Designing a minibinder against a hemerythrin-like domain

The target is a hemerythrin-like domain-containing protein from Alphaproteobacteria.

Target sequence: MKAIDIIRDEHRALAAVLRAMEFTVAGVRAGRFAPDFRLFAMLVDYIVRVPEESHHPKEDEVLFPLVRAACPEVEPILDELEAQHQAGEAHIQELGMALIHWQAVGDPGFARFAAVVGRYLSFEWAHIELEESRLLPLLEARLAPAARAAVDAAFAANADPWRGRDGEFDALFSAIVAATPAPMGLGGPAGRG

Starting binder sequence: SRREQFEELRENFPKIMKKFDEEGVKLSEKAEELIDEIKEKLKDESGDVKEIRRLFYKLSIEL

A model of the two together, with the target as the first chain:
């Protein structure tokens, strides 16, 4: 299914950004490099905006309604995923505020920011895991050919509305890779501010 | 809920902004304009938390 390939590609991109965030926080904690607040701002912006503005709408508005109708067996998984989408809004708000707080108070703010990041990462990894290990394999095994075609047709019908936003996020992803220190990204070592 | 998220921003954003003053952080004209825009949107009882979060990114870049 082309729709499942799109969702998995988005999970891979998000996972790469989560790993870049984790790597960058660990490097600051260890003193391997100074905080790069421009990089942290880009990481937070991706994390705050991509799920809510790009990824979840494809799932909540298109994928989930169609597969719920076609495969009643997935309904408990979809209910949990939809609840997690809603709960995630508080996590991303907390993350945004924690970054600004760190910028305001300096070094004492890092520990709070890192703790908020840690809680968000645990939440988001569990969310991706539920989709990747439970939902998507079940859809591949249980959706009838007509339902698969209907989902792919609905994704194709929405491609133009999504294209501009997805292109913006591709550019942000590339900027994150360029700024993230090696080996996680292409950026330079210590001392970048 | 979105209402709870909005009220959390109304309560906490001014506290964070006060920290800039207490720490003596110099704010650019652009950062001050963004702070004023966020404060104005927090006065609106129907304020959009998504729009405010987008301003947080712009503010972080200016700081």
């Amino acid at each position: 299914m082309k729709a499942i390939d799109i969702i998995r590609d988005e999970h891979r991109a998000l996972a790469a950004v989560l790993r870049a965030m984790e790597f960058t926080v660990a490097g600051v904690r260890a003193g391997r490099f100074a905080p790069d607040f421009r990089l942290f701002a880009m990481l937070v912006d991706y994390i705050v905006r991509v799920p809510e503005e790009s990824h979840h709408p494809k799932e909540d508005e298109v994928l989930f309604p169609l597969v719920r109708a076609a495969c009643p067996e997935v309904e408990p998984i979809l209910d949990e995923l939809e609840a997690q989408h809603q709960a995630g809004e508080a996590h991303i708000q907390e993350l945004g505020m924690a970054l600004i707080h760190w910028q305001a108070v300096g070094d004492p703010g890092f520990a709070r920011f890192a703790a908020v990041v840690g809680r968000y990462l645990s939440f988001e990894w569990a969310h991706i895991e539920l989709e990747e290990s439970r939902l998507l394999p079940l859809l591949e095994a249980r959706l009838a050919p007509a339902a698969r075609a209907a989902v792919d047709a609905a994704f194709a019908a929405n491609a133009d509305p999504w294209r501009g936003r997805d292109g913006e996020f591709d550019a942000l992803f590339s900027a994150i890779v360029a700024a993230t220190p090696a080996p996680m990204g292409l950026g330079g070592p210590a001392g970048r501010g | 809920s979105r209402r709870e998220q909005f009220e959390e921003l109304r309560e906490n954003f001014p506290k964070i902004m006060k920290k800039f003053d207490e720490e003596g952080v110099k704010l650019s004209e652009k950062a001050e304009e963004l702070i004023d825009e966020i404060k104005e949107k927090l006065k609106d009882e129907s304020g959009d938390v998504k729009e405010i979060r987008r301003l947080f990114y712009k503010l972080s870049i200016e700081l």

All structures and binding outcomes here are computed predictions, not measurements.

Trial 1. The Y57I mutant is predicted to bind the target more tightly than its parent, the starting design. In the binder's third helix, Tyr57 rests against target Ala41 and Asp45, whereas Ile57 meets Asp45, Val48 and Arg49. A compact, branched side chain may fit this patch better than an aromatic ring. The gain comes even though binder Arg54 loses a salt bridge to target Glu168 and binder Ile61 leaves target Ala41. This variant becomes the parent.

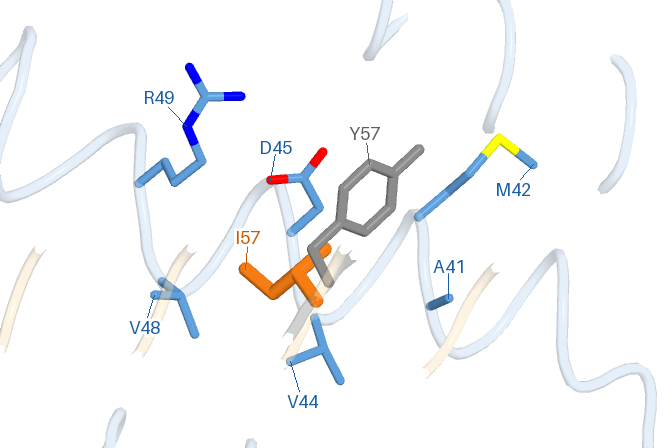
Y57I beside target Ala41, Asp45, Val48 and Arg49, with the old side chain gray, the new one orange and target residues blue. Dashes in these pictures mark polar contacts in a single prediction; the text goes by what most predictions agree on, which may be fewer bonds.

Trial 2. Predicted binding after S60T is much weaker. Binder Ser60, in the third helix, makes two hydrogen bonds with target Gln103. Thr60 keeps only the one involving backbone and presses against target Leu99 and Ile100, while binder Leu59 loses contact with Ile100. The extra methyl group probably crowds the site and misaligns the hydroxyl. Ser60 stays.

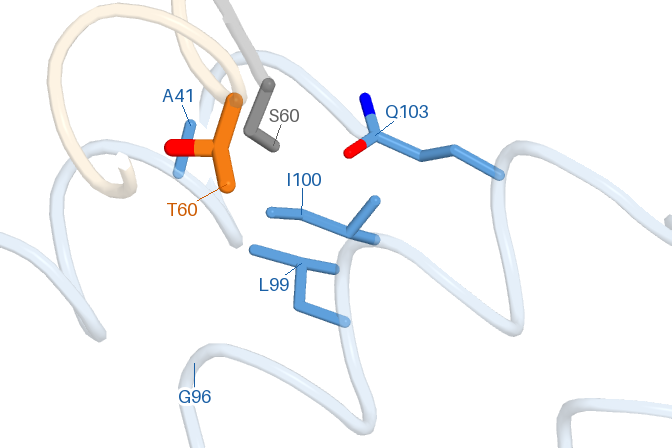
S60T with target Leu99, Ile100 and Gln103.

Trial 3. Against the target, the L9Y+F20Y+K50F+I57V variant is expected to perform far worse than the parent. In the binder's first helix, Tyr9 adds a hydrogen bond to the target backbone at Gln93, and Tyr20 does so at Ile100 and Ala104 but leaves Gln103. Binder Val57 touches target Ala41 and Asp45, giving up Val48 and Arg49. Binder Phe50 sits against target Glu52, where a positive lysine seems better suited. No single substitution can be blamed, but added hydrogen bonds clearly do not guarantee a gain. The parent stands.

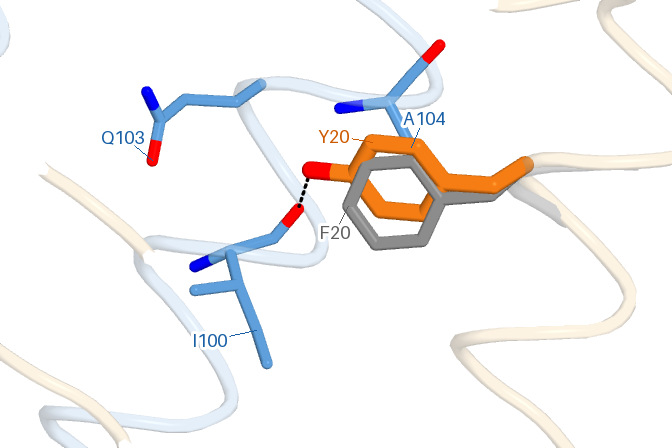
F20Y with target Ile100, Gln103 and Ala104.

Trial 4. For Q5M+E8D+I16V+F20A, computed affinity is greatly diminished versus the parent. All four lie in the binder's first helix. Met5 loses a backbone hydrogen bond with target Gln93, Asp8 only grazes target Met97, and Val16 and Ala20 both leave target Ile100. The salt bridge from binder Arg2 to target Glu89 also disappears. Shortening three side chains together plausibly leaves too much nonpolar surface uncovered, and the set is dropped.

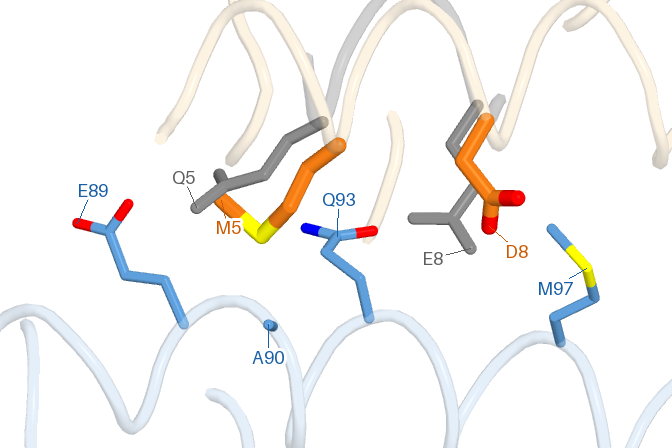
Q5M and E8D with target Glu89, Gln93 and Met97.

Trial 5. Computationally, the binder carrying R2Q binds less favorably than the parent. Arg2, at the start of the first helix, forms a salt bridge with target Glu89, but Gln2 finds no lasting partner. Binder Gln5 also stops packing against target Gln93. Losing the charge pair probably loosens this end of the helix. Arg2 is kept.

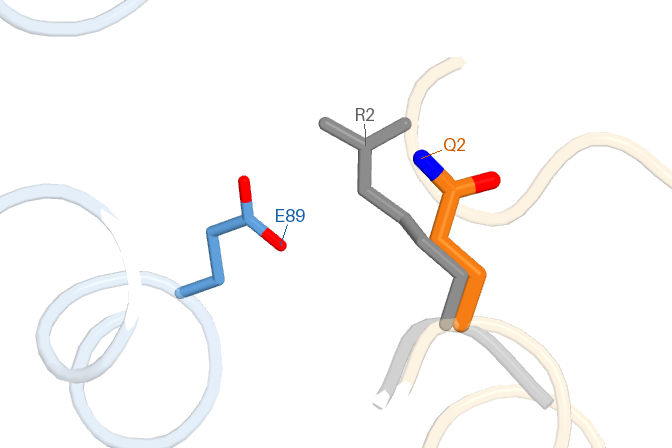
R2Q with target Glu89.

Trial 6. The model says N12D leaves the interface about as strong as the parent's. Asparagine and aspartate alike only brush target Met97 from the binder's first helix, so the position appears too peripheral in this pose for the added charge to matter. The substitution is not carried forward.

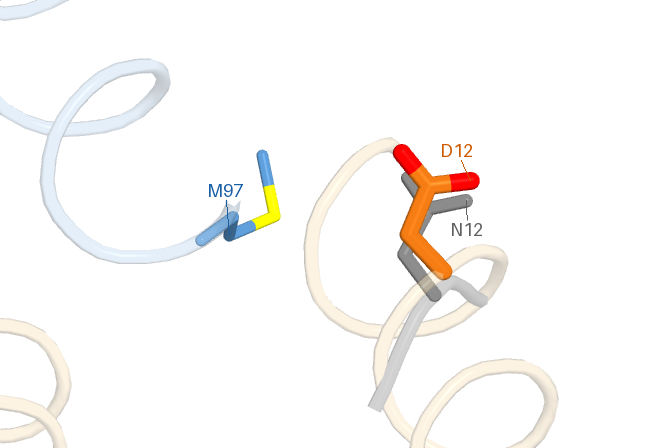
N12D with target Met97.

Trial 7. The L9Q+F20H+R54E+S60T mutant is expected to bind far less tightly than the parent. It cannot be placed reliably on the target, so only the old contacts offer clues. Binder Leu9 and Phe20, which cover target Met97 and Ile100 respectively, become more polar, and binder Glu54 puts a negative charge where arginine pairs with target Glu53. S60T is already very costly alone, so the share of the others is unknown. None is kept.

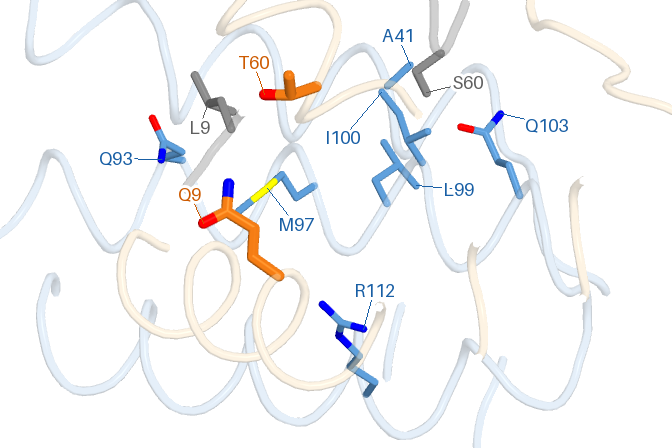
S60T and L9Q, with the variant laid onto the parent's pose, near target Gln93, Met97, Ile100 and Gln103.

Trial 8. Modelled binding after L9N+F56Y+I57K+S60M is much weaker. The binder settles in a different pose: its Tyr56 touches target Leu186, its Lys57 pairs with target Asp170, and its Met60 meets target Ala16, Val177 and Gly185. Binder Asn9 has no consistent contact. Altering four residues that engage the original site, around target Asp45, Met97 and Gln103, probably erases the match to it. The parent is unchanged.

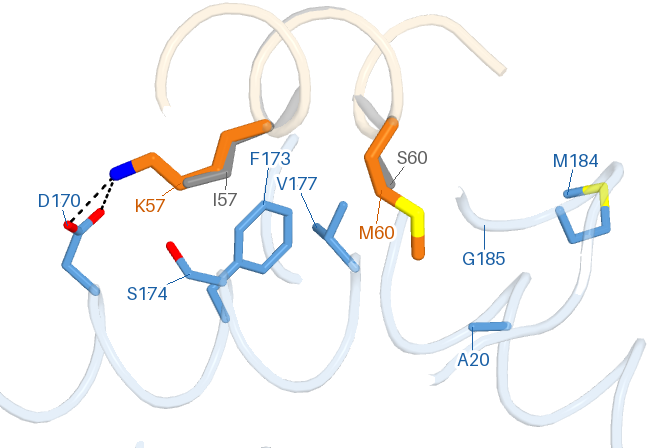
S60M and I57K, with the parent laid onto the variant's pose, near target Asp170, Phe173, Val177 and Gly185.

Trial 9. The I57V variant is predicted to perform about on par with the parent. One carbon smaller, binder Val57 still reaches target Asp45 and Val48 but not Arg49, and binder Ser60 loses a hydrogen bond to target Gln103. Either branched side chain seems adequate here. The result also suggests that the lost hydrogen bond is not the whole explanation for trial 2. Ile57 remains.

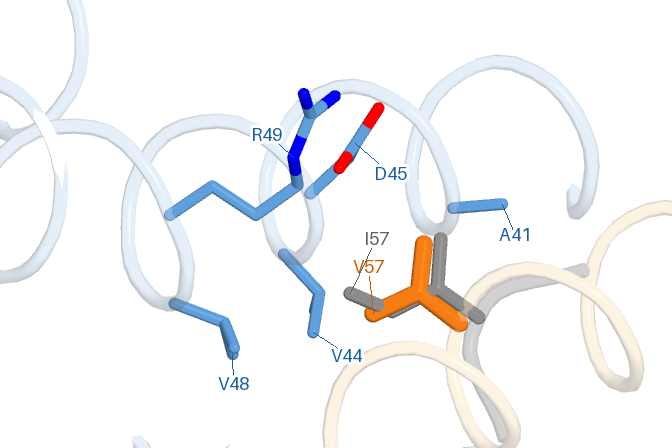
I57V with target Asp45, Val48 and Arg49.

Trial 10. For L9M+K19A+K50R+L63F, predicted affinity falls far below the parent's. In the parent, binder Leu9 touches target Gln93 and Met97, while binder Lys19, Lys50 and the terminal Leu63 touch target Val105, Glu52 and Gln103, respectively. The substitutions therefore change size or shape at widely spaced points of the interface. The variant has no trustworthy bound structure, so contacts cannot identify the cause. All four are discarded.

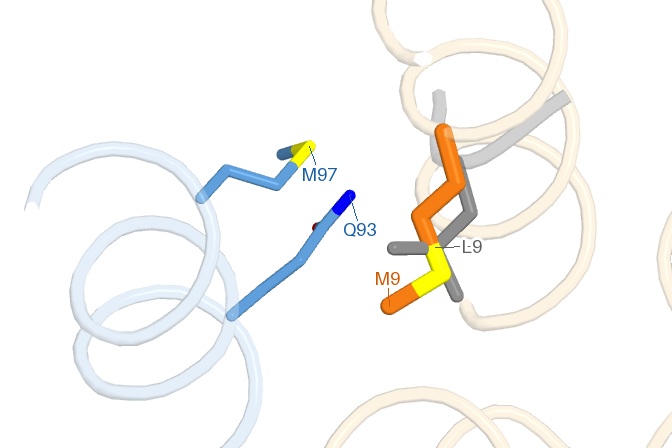
L9M with target Gln93 and Met97.

Trial 11. In the computation, the binder carrying R54K compares unfavorably with the parent. Lys54, in the third helix, keeps the salt bridge to target Glu53 and avoids arginine's close approach to the like-charged target Arg49. That looks helpful, so the local contacts do not explain the decline, although binder Phe20 does lose touch with target Gln103. The parent keeps Arg54.

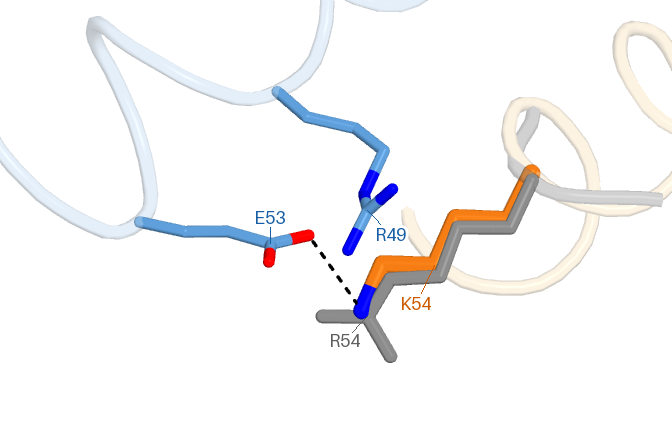
R54K with target Arg49 and Glu53.

Trial 12. The model says R2M greatly weakens the interface. Binder Met2 is uncharged and merely skims target Glu89, so the salt bridge is gone. Together with R2Q, this suggests that the parent's pose depends on that charge pair, though the contacts do not show why methionine costs more than glutamine. Arg2 again stays.

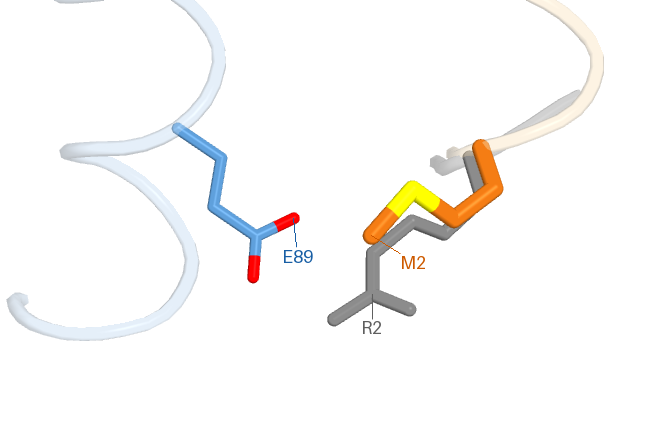
R2M with target Glu89.

Trial 13. The Q5H+E8W+K19R+I57V mutant is predicted to bind far less avidly than the parent. Its placement is too uncertain to give new contacts. Since I57V alone is roughly neutral, suspicion falls on the first helix, where binder Gln5 normally meets target Glu89 and Gln93, binder Glu8 meets target Met97, and binder Lys19 meets target Val105. Bulkier side chains may not fit along this face. The set is rejected.

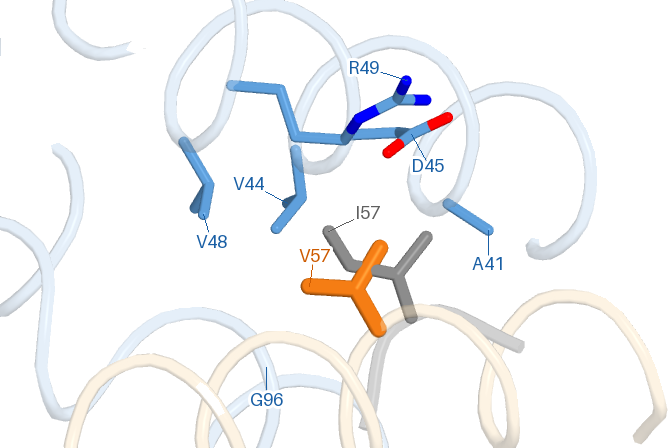
I57V with target Ala41, Val44, Asp45, Val48 and Arg49.

Trial 14. Predicted binding after I16L+F20W+R54K+F56M is much stronger, and the pose shifts. Binder Lys54 now bridges both target Glu52 and Glu53 and lies against Val48, without arginine's close approach to Arg49. Binder Met56 keeps phenylalanine's contact with target Ile100 but not Met97. Binder position 16 moves from target Ile100 and His101 to Gln103 and Ala104, while binder Trp20 hardly reaches Gln103. Elsewhere, binder Glu8 gains a salt bridge to target Arg112, and binder Gln5 and Leu9 gain target Met97 and Ile100, respectively. Binder Arg2 and Gln5 both release target Glu89. Because R54K alone is unfavorable, the benefit probably arises from the combination reseating the binder. This variant becomes the parent.

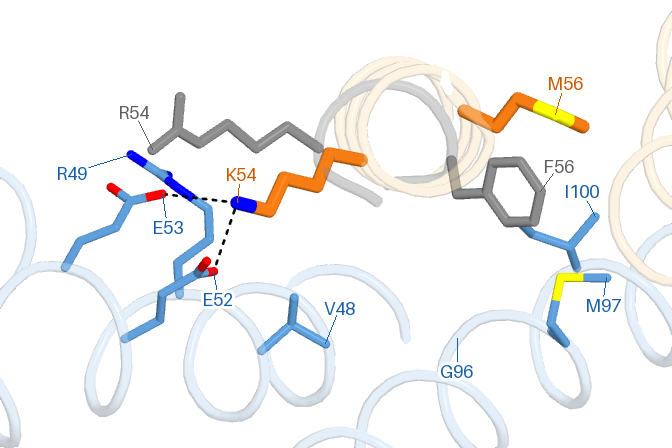
R54K and F56M with target Val48, Glu52, Glu53, Met97 and Ile100.

Trial 15. Against the target, the K58Q variant is expected to perform worse than the parent. Neither lysine nor glutamine at this third-helix position touches the target consistently, yet the pose changes. Direct contacts offer no explanation, though removing a charge could act indirectly. Lys58 is retained.

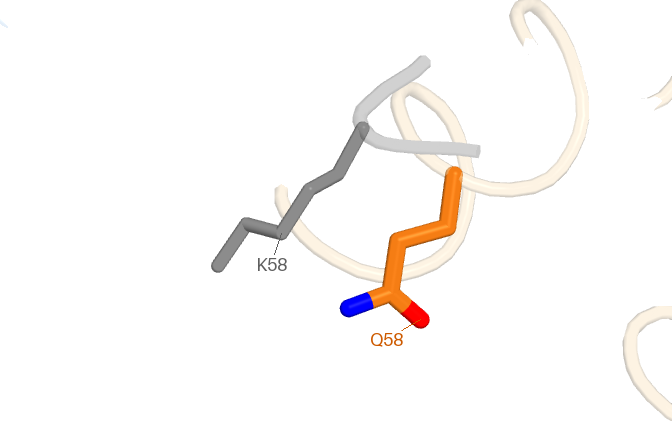
K58Q, with no target residue near enough to be drawn.

The best design overall is that of trial 14, which carries I16L+F20W+R54K+F56M+Y57I. It is predicted to bind far better than the starting design, and its interface is modelled with confidence.

Final binder sequence: SRREQFEELRENFPKLMKKWDEEGVKLSEKAEELIDEIKEKLKDESGDVKEIRKLMIKLSIEL

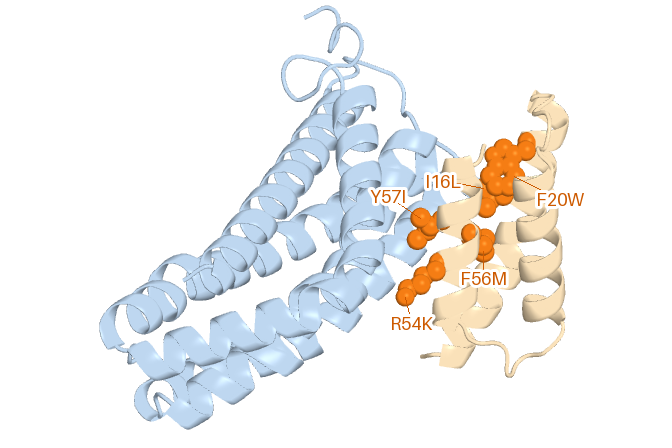
The final complex, with the target pale blue, the binder pale orange and side chains that differ from the start as orange spheres.

The predictions favor a binder that covers target Met97, Ile100 and Ala104 with nonpolar side chains, here Leu9, Leu16 and Met56, helped by the long side chain of binder Arg53. Facing target Ala41 and Asp45, they prefer isoleucine or valine to tyrosine at binder position 57, with Ile61 packing alongside. At binder position 60 they favor a small serine that hydrogen-bonds to target Gln103, and even threonine is costly.

Around this center, the predictions favor complementary charges: binder Lys50 and Lys54 against the target's Glu52 and Glu53 patch, and binder Glu8 against target Arg112. These preferences depend on context. Lys54 is favored only with its accompanying substitutions, and binder Arg2 pairs with target Glu89 only before the pose shifts. The changes to avoid are neutralizing binder Arg2 in the earlier pose or Lys58 in the final one, enlarging Ser60, and making several interface side chains shorter or more polar at once.